An antibody Fv against a Mycobacteriales serine/threonine protein kinase

A tyrosine on one of the target's loops is the landmark of this site, within reach of both antibody chains. The target is a serine/threonine protein kinase from Mycobacteriales, and the sequence used may represent just one domain. None of these antibodies has been made or assayed, so every structure and outcome here is computed.

Target sequence: MPSPSAVPPPPDTDHHIPADADRQGFLSYPGARCNYTNPAVVIARTADSALVICETGVGRFYYRGVGLQNGLSVEIDDPVQSGASFIATNNGVQYSVSPRALLITQGSSVLSNEPMLEYWSG

Starting Fv: VH: QVQLVQSGAEVKKPGSSVKVSCKASGGSLSRYAISWVRQAPGQGLEWMGGINLRFDITNYAQKFQGRVTITADESTSTAYMELSSLRSEDTAVYYCARMLESDDKIHSPIDVWGQGTLVTVSS VL: AIRMTQSPSSVSASVGDRVTITCRASQGIKNDVAWYQQKPGRAPKLLISTASTLQSGVPSRFSGGGSGRGFTLTISSLQLEDFATYYCQQIQNSTPTFGQGTKVEIK

Backbone model:
């Protein structure tokens, strides 16, 4: 089955938070929501994952992500920002978040390369 | 140095609303989160909701969703909690509390509490 | 919502006793727990943040421990001023719930 029509976003909608999210992340995925009152600075979804990059009251970042098939979640402190990307590392596994993809690697091995279906940054 | 001073005790009838104020002295609210916590007589602490003024984010406990509204006025350094459709079970001391600004990336626990406001709901 | 269950509900103890209060979370919350002391007619006072970090001005006889789902508050040698009610609070998510409290009473 083909996807619904690939209509480019309207010119005036490039700052919208995904319809199923708020300023703290996805409403239906607790593992892809920020803690406490921390706002999300990135809200993103792939076919297999939902994730947020969150900012604390003191300006530090953390990553929260959940696998949509298995429900497993991870929270990773202090991702390194590089341009438009954030790189969060947990026990040797890197979660590289960019507007184009969620890339999960361990050393030189690519564990997952997931194109973004939705990406918002604040 | 920072103190949270709450409005005075109130007696209310069932079905009415109450609005409790919480004024910060010796500091500004603009960089803090304010929580509202209540305690019925002889009972434990119950978190009701909170507001983060820096990011304009408000969260409510599910039990109070639809009945509680938390707001703040930065120009007067005052936070407000309004609880509507009051019942006798809403008789409690209502506290406001400020989060400590912290190096902790995840949370700042409550570090300054107001003196409490007794709200009595009786017919 | 994350439930926090304290035990015991109350404890009778004497000055000098070691008192341990436990708090269990309904899911893993890392070390995102705070502990408060409350005396009658007064607002609560923060004792411990992030499971084990003692707040400034809190006597060293208080200590906190645990991670994941199970947490403890310990008073190594109970003093007269320690007779109070103690609460844990999970401080991980956007609805930071309290435990139901543990009353520490004089025996």
């Amino acid at each position: 089955m083909p996807s619904p029509s690939a209509v480019p976003p309207p010119p005036d909608t490039d700052h919208h938070i995904p319809a199923d999210a708020d300023r703290q992340g996805f409403l239906s995925y607790p593992g892809a929501r920020c803690n406490y009152t921390n706002p999300a600075v990135v809200i993103a979804r792939t076919a297999d994952s939902a994730l947020v990059i969150c900012e604390t009251g003191v300006g530090r970042f953390y990553y929260r992500g959940v696998g949509l098939q298995n429900g497993l979640s991870v929270e990773i402190d202090d991702p390194v920002q590089s341009g438009a990307s954030f790189i969060a590392t947990n026990n040797g596994v890197q979660y590289s978040v960019s507007p184009r993809a969620l890339l999960i690697t361990q050393g030189s091995s690519v564990l997952s390369n997931e194109p973004m279906l939705e990406y918002w940054s604040g | 140095q920072v103190q949270l001073v709450q409005s005075g005790a109130e007696v209310k009838k069932p079905g009415s609303s109450v609005k409790v104020s919480c004024k910060a002295s010796g500091g500004s609210l603009s960089r803090y989160a304010i929580s509202w916590v209540r305690q019925a007589p002889g009972q434990g602490l119950e978190w009701m909701g909170g507001i983060n003024l820096r990011f304009d984010i408000t969260n409510y406990a599910q039990k109070f969703q639809g009945r509680v509204t938390i707001t703040a006025d930065e120009s007067t350094s005052t936070a407000y909690m309004e609880l509507s459709s009051l019942r006798s079970e809403d008789t409690a001391v209502y506290y406001c509390a400020r989060m400590l600004e912290s190096d902790d990336k995840i949370h700042s626990p409550i570090d300054v509490w107001g003196q409490g406001t007794l709200v009595t709901v009786s017919s | 919502a994350i439930r926090m269950t304290q035990s015991p509900s109350s404890v009778s103890a004497s000055v000098g006793d070691r008192v341990t209060i436990t708090c269990r979370a309904s899911q893993g919350i890392k070390n995102d727990v705070a502990w408060y002391q409350q005396k009658p007619g007064r607002a609560p006072k923060l004792l411990i943040s992030t499971a084990s970090t003692l707040q400034s001005g809190v006597p060293s006889r208080f200590s906190g421990g645990g991670s994941g789902r199970g947490f403890t508050l310990t008073i190594s040698s109970l003093q007269l001023e320690d007779f109070a009610t103690y609460y844990c609070q999970q401080i991980q998510n956007s609805t930071p719930t309290f435990g139901q409290g543990t009353k520490v009473e004089i025996k």

Numbering runs sequentially along each chain rather than by an antibody scheme. Antibody residues are marked heavy or light, and all others belong to the target.

That tyrosine is Tyr36. In the starting model, heavy Ala33, Met99 and His107 surround it, while light Gln92 and Asn93 hydrogen-bond to its backbone. Heavy CDR2 covers the loop residues Arg23, Gln24, Thr37 and Pro39, and heavy CDR3 reaches strands carrying Arg60, Tyr62 and Asp77. Each mutant is built on the current lead, initially the starting Fv, and compared with it.

Mutant 1 is heavy Phe55→Tyr + Ile57→Asp + Asn59→His. Heavy Phe55 rests on Pro39, heavy Ile57 lies against Arg23, Gln24 and Pro39, and heavy Asn59 hydrogen-bonds to Gln24. The mutant is a far poorer predicted binder, with no reliable placement on the target. Putting a carboxylate where an aliphatic side chain was packed is a plausible cause, but the mutations cannot be separated.

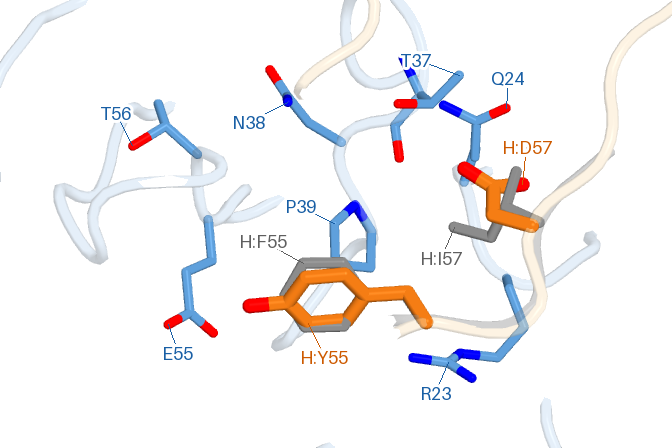
Heavy Phe55→Tyr + Ile57→Asp laid onto the earlier pose near Arg23, Gln24 and Pro39, with old side chains gray, new ones orange and target residues blue. Each close-up shows one of several predicted models, with close polar atoms joined by dashes; the discussion ignores those that don't recur across predictions.

Mutant 2 combines heavy Asn52→Glu + Ser102→Val. Heavy Asn52 sits against Thr37 and hydrogen-bonds to it, while heavy Ser102 only grazes Val58. The modelled interaction gets weaker, and the pose becomes uncertain. A longer, charged side chain may fit badly beside Thr37, though the valine could share the blame.

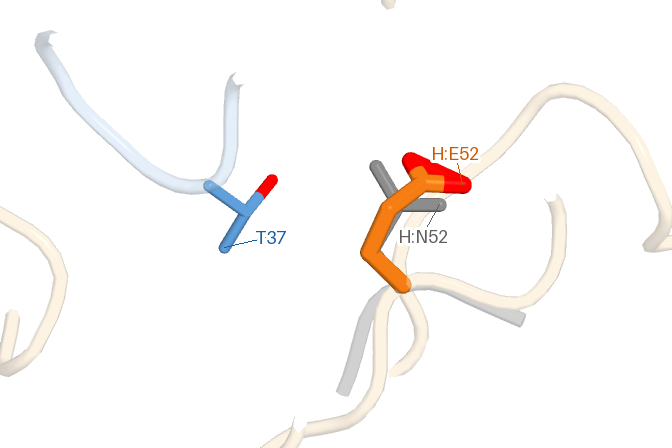
Heavy Asn52→Glu beside Thr37.

Mutant 3 is heavy Asn52→Tyr + light Asn93→Leu. Here the Thr37 partner changes along with a residue that pairs backbone to backbone with Tyr36. It is predicted to bind much worse and yields no trustworthy complex. A ring may crowd Thr37, and leucine could shift the light-chain loop, although a backbone bond needs no particular side chain.

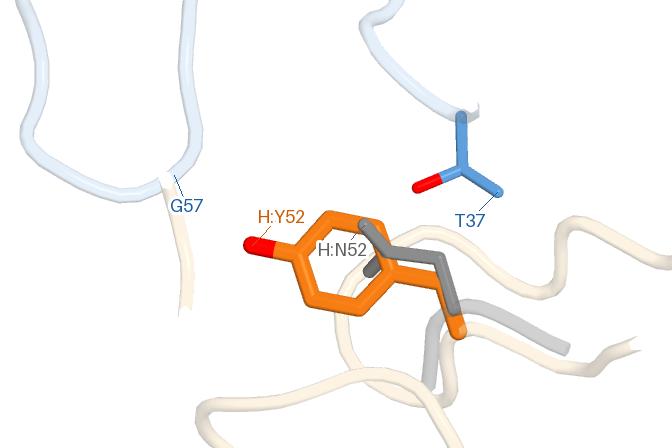
Heavy Asn52→Tyr laid onto the earlier pose, with Thr37 and Gly57.

Mutant 4 carries heavy Ala33→Ile alone, at a methyl group that touches Tyr36. Predicted binding is about the same, and the starting Fv remains the current lead. The isoleucine reaches both Tyr36 and Thr37. Heavy Asp103 picks up Val58 and heavy Lys105 gains Tyr62 and a salt bridge to Glu75, while heavy His107 leaves Asn35. There seems to be room for bulk here, but no reward for it.

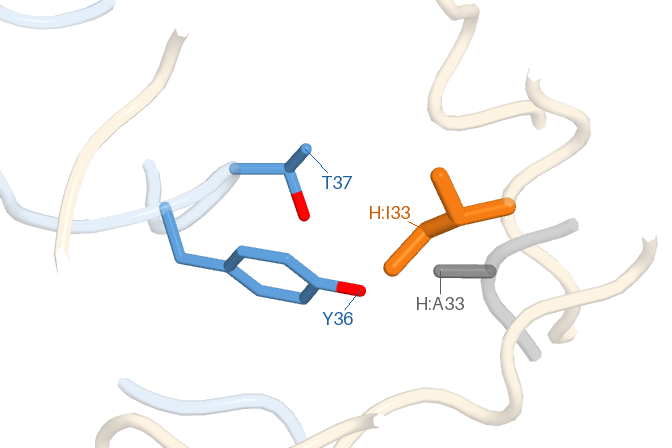
Heavy Ala33→Ile with Tyr36 and Thr37.

Mutant 5 is heavy Phe55→Tyr + heavy Ile57→Phe + light Lys30→Gly. The heavy residues both contact Pro39, and the lysine forms a salt bridge with Glu75. The result is inferior by the score, and its docking is unreliable. Two enlarged side chains may compete for space around Pro39, while glycine gives up the charge pair and could loosen light CDR1.

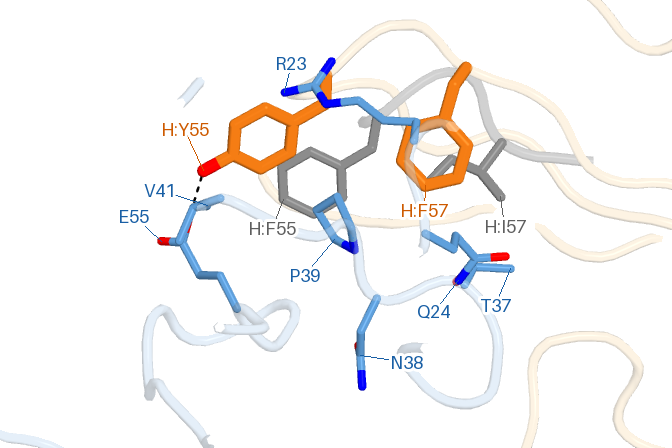
Heavy Ile57→Phe + Phe55→Tyr near Arg23, Gln24 and Pro39.

Mutant 6 makes the single change heavy Ile57→Ala, shortening the side chain that spans Arg23, Gln24 and Pro39. The modelled interaction gets much weaker, and no convincing pose remains. With nothing else altered, the loss belongs to this position. A methyl group is probably too small to cover the proline and the aliphatic stems of its neighbours.

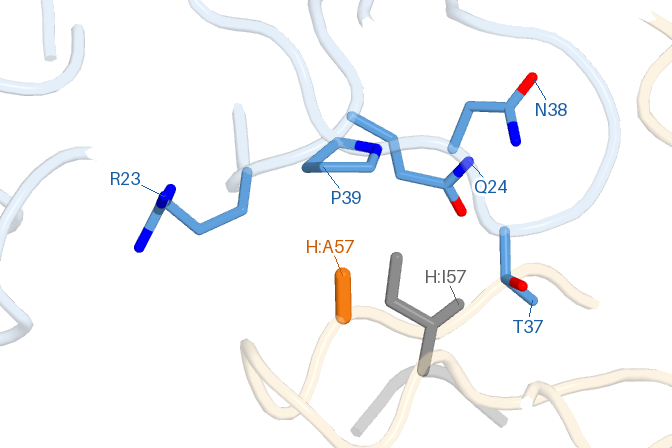
Heavy Ile57→Ala facing Arg23, Gln24 and Pro39.

Mutant 7 is heavy Ile57→Leu + heavy Asp103→Glu + light Ser94→Thr. Heavy Ile57 covers that same patch, the heavy Asp103 backbone bonds to Arg60, and light Ser94 brushes Gln24, Asn35 and Tyr36. This is a better predicted binder and becomes the current lead. The leucine adds Thr37 to its contacts, the glutamate keeps the backbone bond, and the threonine settles against Asn35. Heavy Trp47 now meets Tyr36, and heavy Phe55 extends to Glu55 and Thr56. Broader packing apparently outweighs losing the heavy Asn52 and Asn59 hydrogen bonds and the light Lys30 salt bridge, though this mutant alone cannot apportion the credit.

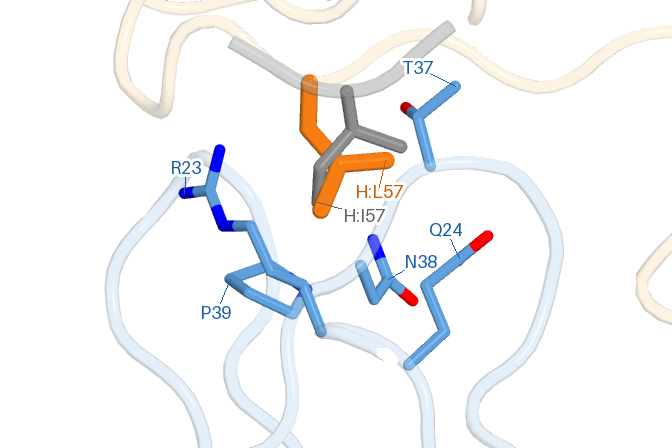
Heavy Ile57→Leu among Arg23, Gln24, Thr37 and Pro39.

Mutant 8 pairs heavy Ser35→Glu + Leu57→Ile. The serine hydrogen-bonds to Tyr36, and the leucine touches Arg23, Gln24, Thr37 and Pro39. It is predicted to bind worse. The glutamate hardly reaches Tyr36, the isoleucine misses Pro39, and heavy Trp47 comes away from Tyr36. The polar contacts lost in mutant 7 return without rescuing it, which suggests that close packing counts for more than they do.

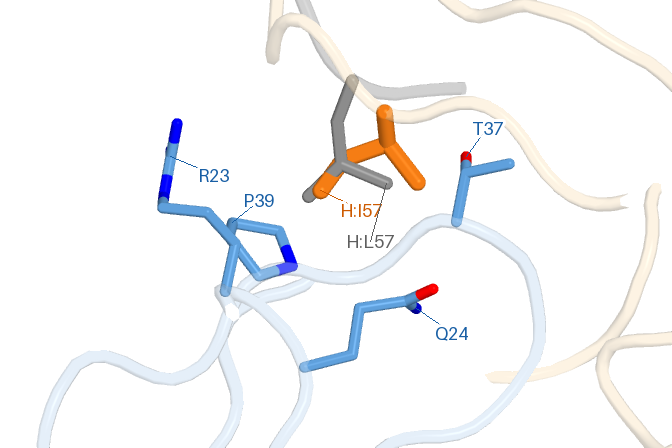
Heavy Leu57→Ile with Arg23, Gln24, Thr37 and Pro39.

Mutant 9 is heavy Gly50→Asp + Leu57→Tyr. The glycine just skims Thr37, which the leucine also contacts. By the score it is far inferior, and the model cannot position it with confidence. The aspartate may bury a charge where there was no side chain, and the tyrosine may be too large for the Pro39 patch.

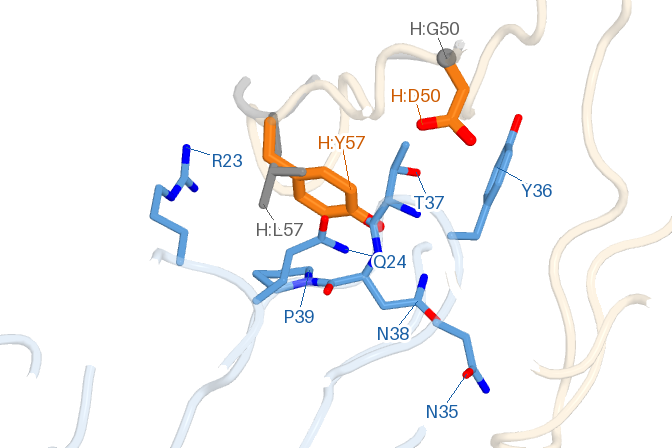
Heavy Leu57→Tyr + Gly50→Asp laid onto the earlier pose near Tyr36, Thr37 and Pro39.

Mutant 10 brings together heavy Arg31→Met + Arg54→Pro. Heavy Arg31 is at the fringe, near Gly57 and Val58, whereas heavy Arg54 forms a salt bridge with Glu55 and hydrogen-bonds to the Gly57 backbone. A much poorer predicted binder results, without a dependable pose. Proline is the likelier culprit, since it can make neither interaction and may distort heavy CDR2.

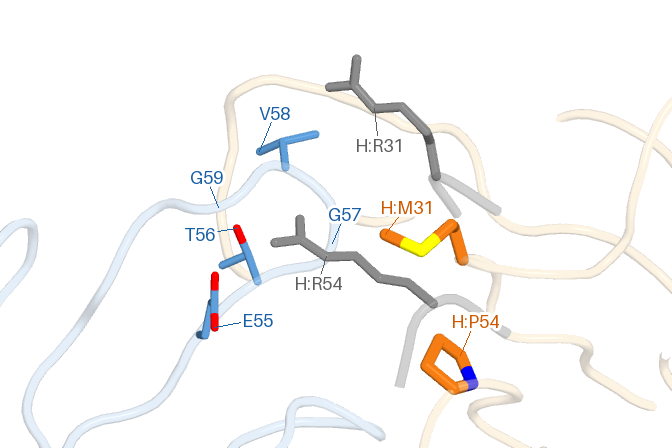
Heavy Arg54→Pro + Arg31→Met beside Glu55, Gly57 and Val58.

Mutant 11 is heavy Ile34→Val + Ser35→Thr + Asn52→Gly. Heavy Ile34 is marginally in touch with Tyr36, heavy Ser35 hydrogen-bonds to it, and heavy Asn52 now only brushes Thr37 and Gly57. The modelled interaction is essentially unchanged, so the current lead stands. Neither valine nor threonine holds a steady contact, the glycine stays near Thr37, and some packing against Thr56, Arg60 and Glu75 lapses elsewhere. The serine's hydrogen bond and the asparagine side chain both look dispensable in this background.

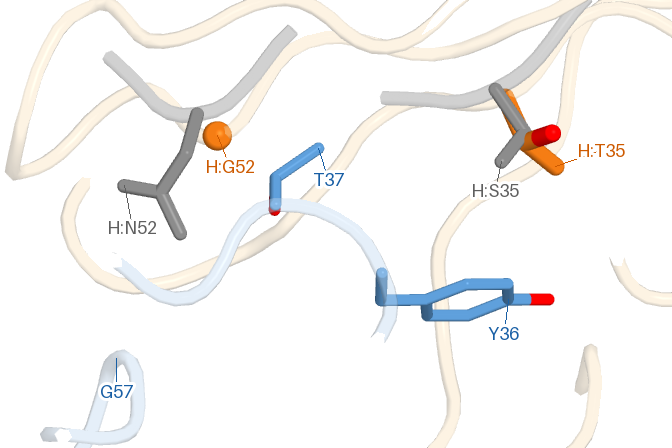
Heavy Asn52→Gly + Ser35→Thr with Tyr36, Thr37 and Gly57.

Mutant 12 is heavy Ile106→Pro + light Gln92→Tyr. The isoleucine lies against Thr56, Arg60, Tyr62 and Asp77, and the glutamine's backbone bonds to Asn35. It is predicted to bind far better and takes over as the current lead. The proline keeps all those partners except Thr56. The tyrosine retains the Asn35 bond, adds a backbone bond to Arg64 and lies against that arginine. Heavy Tyr32 gains Val58, heavy Asn59 regains Gln24, and the heavy Ser102 backbone bonds to Arg60. Proline may stiffen heavy CDR3 in a useful shape, and an aromatic ring suits an arginine, but either or both could account for the gain.

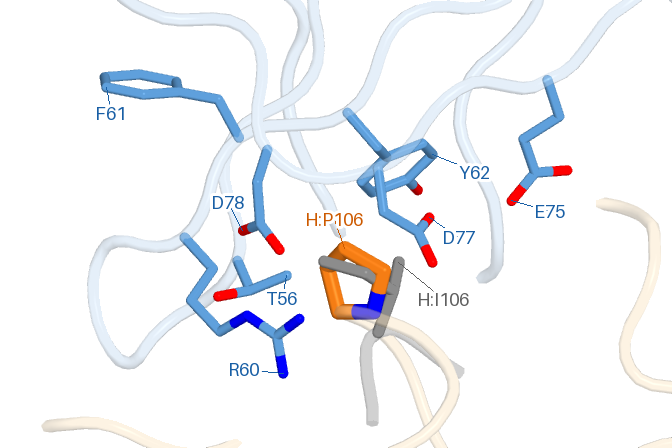
Heavy Ile106→Pro against Arg60, Tyr62 and Asp77.

Mutant 13 has heavy Asp104→Pro + light Thr94→Arg. The aspartate makes only a glancing contact with Asp77, and the threonine now leans on Gln24. The modelled interaction weakens sharply, leaving the pose in doubt. Another proline could bend heavy CDR3 away from Arg60, or the long arginine may not fit beside Gln24.

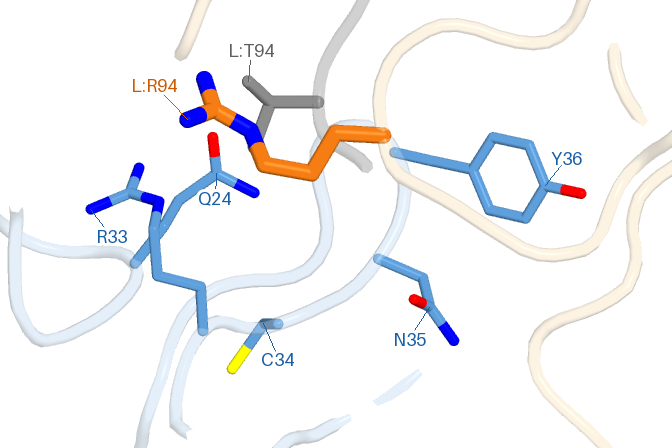
Light Thr94→Arg near Gln24, Asn35 and Tyr36.

Mutant 14 is heavy His107→Ile by itself. The histidine hydrogen-bonds to Asn35 and Glu75 and rests against Asn35 and Tyr62. The mutant is superior by the score and is carried forward as the current lead. The isoleucine gives up those bonds and fits against Tyr62 and Glu75. The heavy Asp104 backbone now bonds to Arg60, heavy Pro106 reaches Phe61, and light Lys30 lies along Glu75, although heavy Trp47 loses Tyr36 and light Tyr92 loses Asn35. An aliphatic side chain seems to seat the loop better on these strands, despite their polar residues.

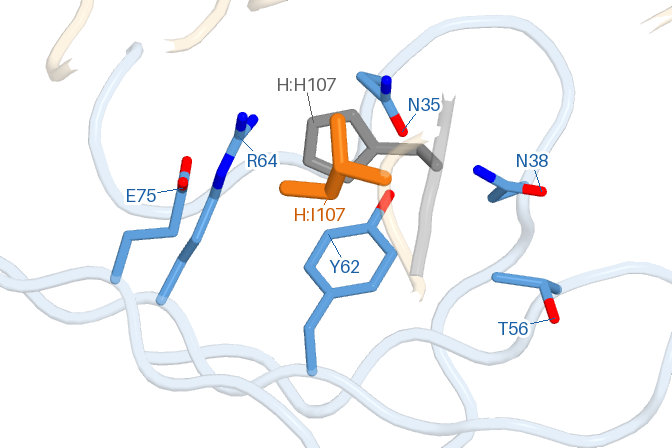
Heavy His107→Ile with Asn35, Tyr62 and Glu75.

Mutant 15 is heavy Leu57→Gly + heavy Lys105→Ile + light Tyr92→Asn. These residues supply, respectively, the packing around Pro39, a salt bridge to Asp77 and contact with Arg64. It is a far poorer predicted binder, for which no credible pose emerges. Given the alanine in mutant 6, the glycine might be enough to explain this, so the costs of the other mutations remain unknown.

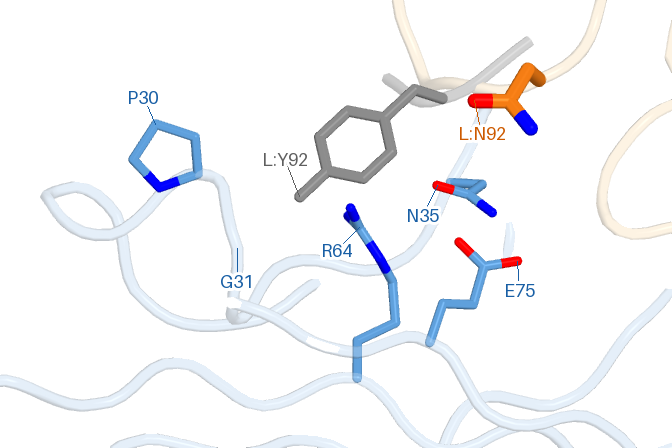
Light Tyr92→Asn near Asn35, Arg64 and Glu75.

Mutant 16 makes the reversion heavy Leu57→Ile on its own, where leucine contacts Arg23, Gln24, Thr37 and Pro39. It is predicted to bind much worse. Yet the isoleucine touches the same residues. Heavy Pro106 loses Phe61 and light Ile91 loses Tyr36, while contacts with Thr37 and Asn35 appear elsewhere. The contacts do not readily explain so large a drop; branching nearer the backbone may subtly change how the Fv sits. The preference does support a role for leucine in mutant 7.

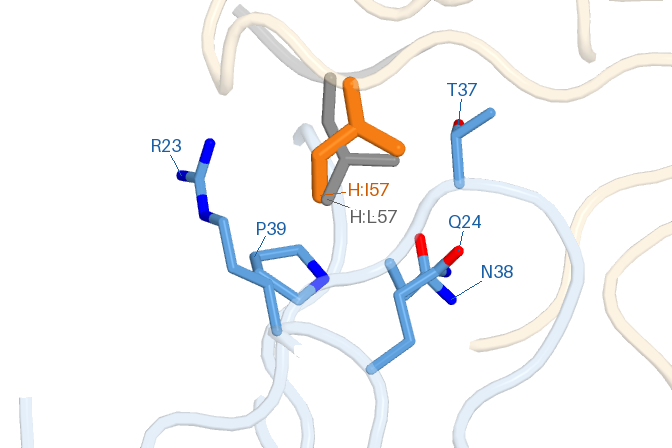
Heavy Leu57→Ile beside Arg23, Gln24, Thr37 and Pro39.

Mutant 17 is heavy Phe55→Ile. The ring lies across Pro39, Glu55, Thr56 and Gly57, and the residue's backbone bonds to Arg23. The modelled interaction becomes much weaker. Isoleucine keeps that bond and touches Arg23 and Pro39, but no longer reaches Glu55, Thr56 or Gly57. Heavy Arg54 also lets go of Gly57, and heavy Asp56 loses its backbone bond to Arg23. The flat ring probably bridges these target segments and steadies the neighbouring heavy CDR2 residues.

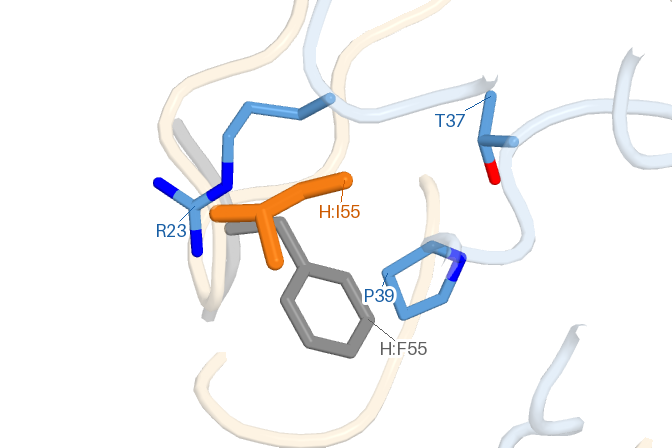
Heavy Phe55→Ile near Arg23, Thr37 and Pro39, with the old binder laid onto the new pose.

The best design overall is mutant 14, a far better predicted binder than the starting Fv, with a confidently modelled interface. It carries heavy Ile57→Leu + Asp103→Glu + Ile106→Pro + His107→Ile and light Gln92→Tyr + Ser94→Thr.

Final Fv: VH: QVQLVQSGAEVKKPGSSVKVSCKASGGSLSRYAISWVRQAPGQGLEWMGGINLRFDLTNYAQKFQGRVTITADESTSTAYMELSSLRSEDTAVYYCARMLESEDKPISPIDVWGQGTLVTVSS VL: AIRMTQSPSSVSASVGDRVTITCRASQGIKNDVAWYQQKPGRAPKLLISTASTLQSGVPSRFSGGGSGRGFTLTISSLQLEDFATYYCQQIYNTTPTFGQGTKVEIK

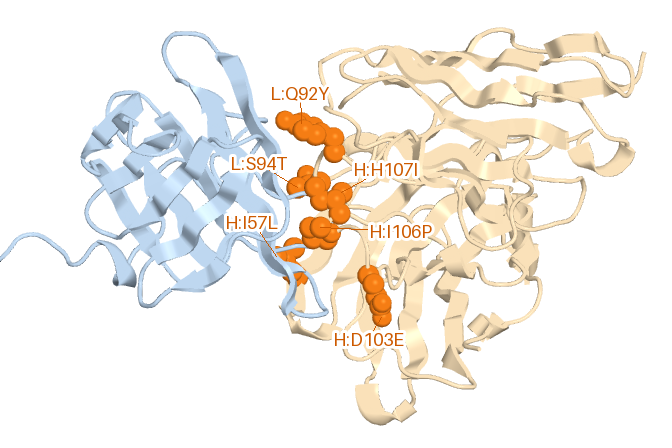
The final complex, with the target pale blue, the binder pale orange and the side chains that differ from the start as orange spheres.

What the predictions favor is well-shaped packing on both sides of Tyr36. Around Pro39, the clearest preferences are leucine at heavy 57 and phenylalanine at heavy 55, with heavy Arg54 alongside to pair with Glu55. Tyr36 itself is held by heavy Met99, light Ile91 and Pro96, and the backbone of light Asn93. On the strands, the predictions favor an aliphatic residue at heavy 107 against Tyr62 and, as a pair, proline at heavy 106 with tyrosine at light 92 against Arg64. The final model also has the backbone of heavy 102 to 104 bonded to Arg60, and heavy Lys105 paired with Asp77.

The predictions argue most firmly against alanine or isoleucine at heavy 57 and isoleucine at heavy 55. On the weaker evidence of combined mutations, they also discourage glycine, aspartate or aromatic rings at heavy 57, tyrosine at heavy 55, large or acidic side chains at heavy 35, 50 and 52, proline at heavy 54 or 104, and arginine at light 94. Several side-chain hydrogen bonds are lost with no net predicted cost, so a close fit appears to be worth more here than an extra polar contact.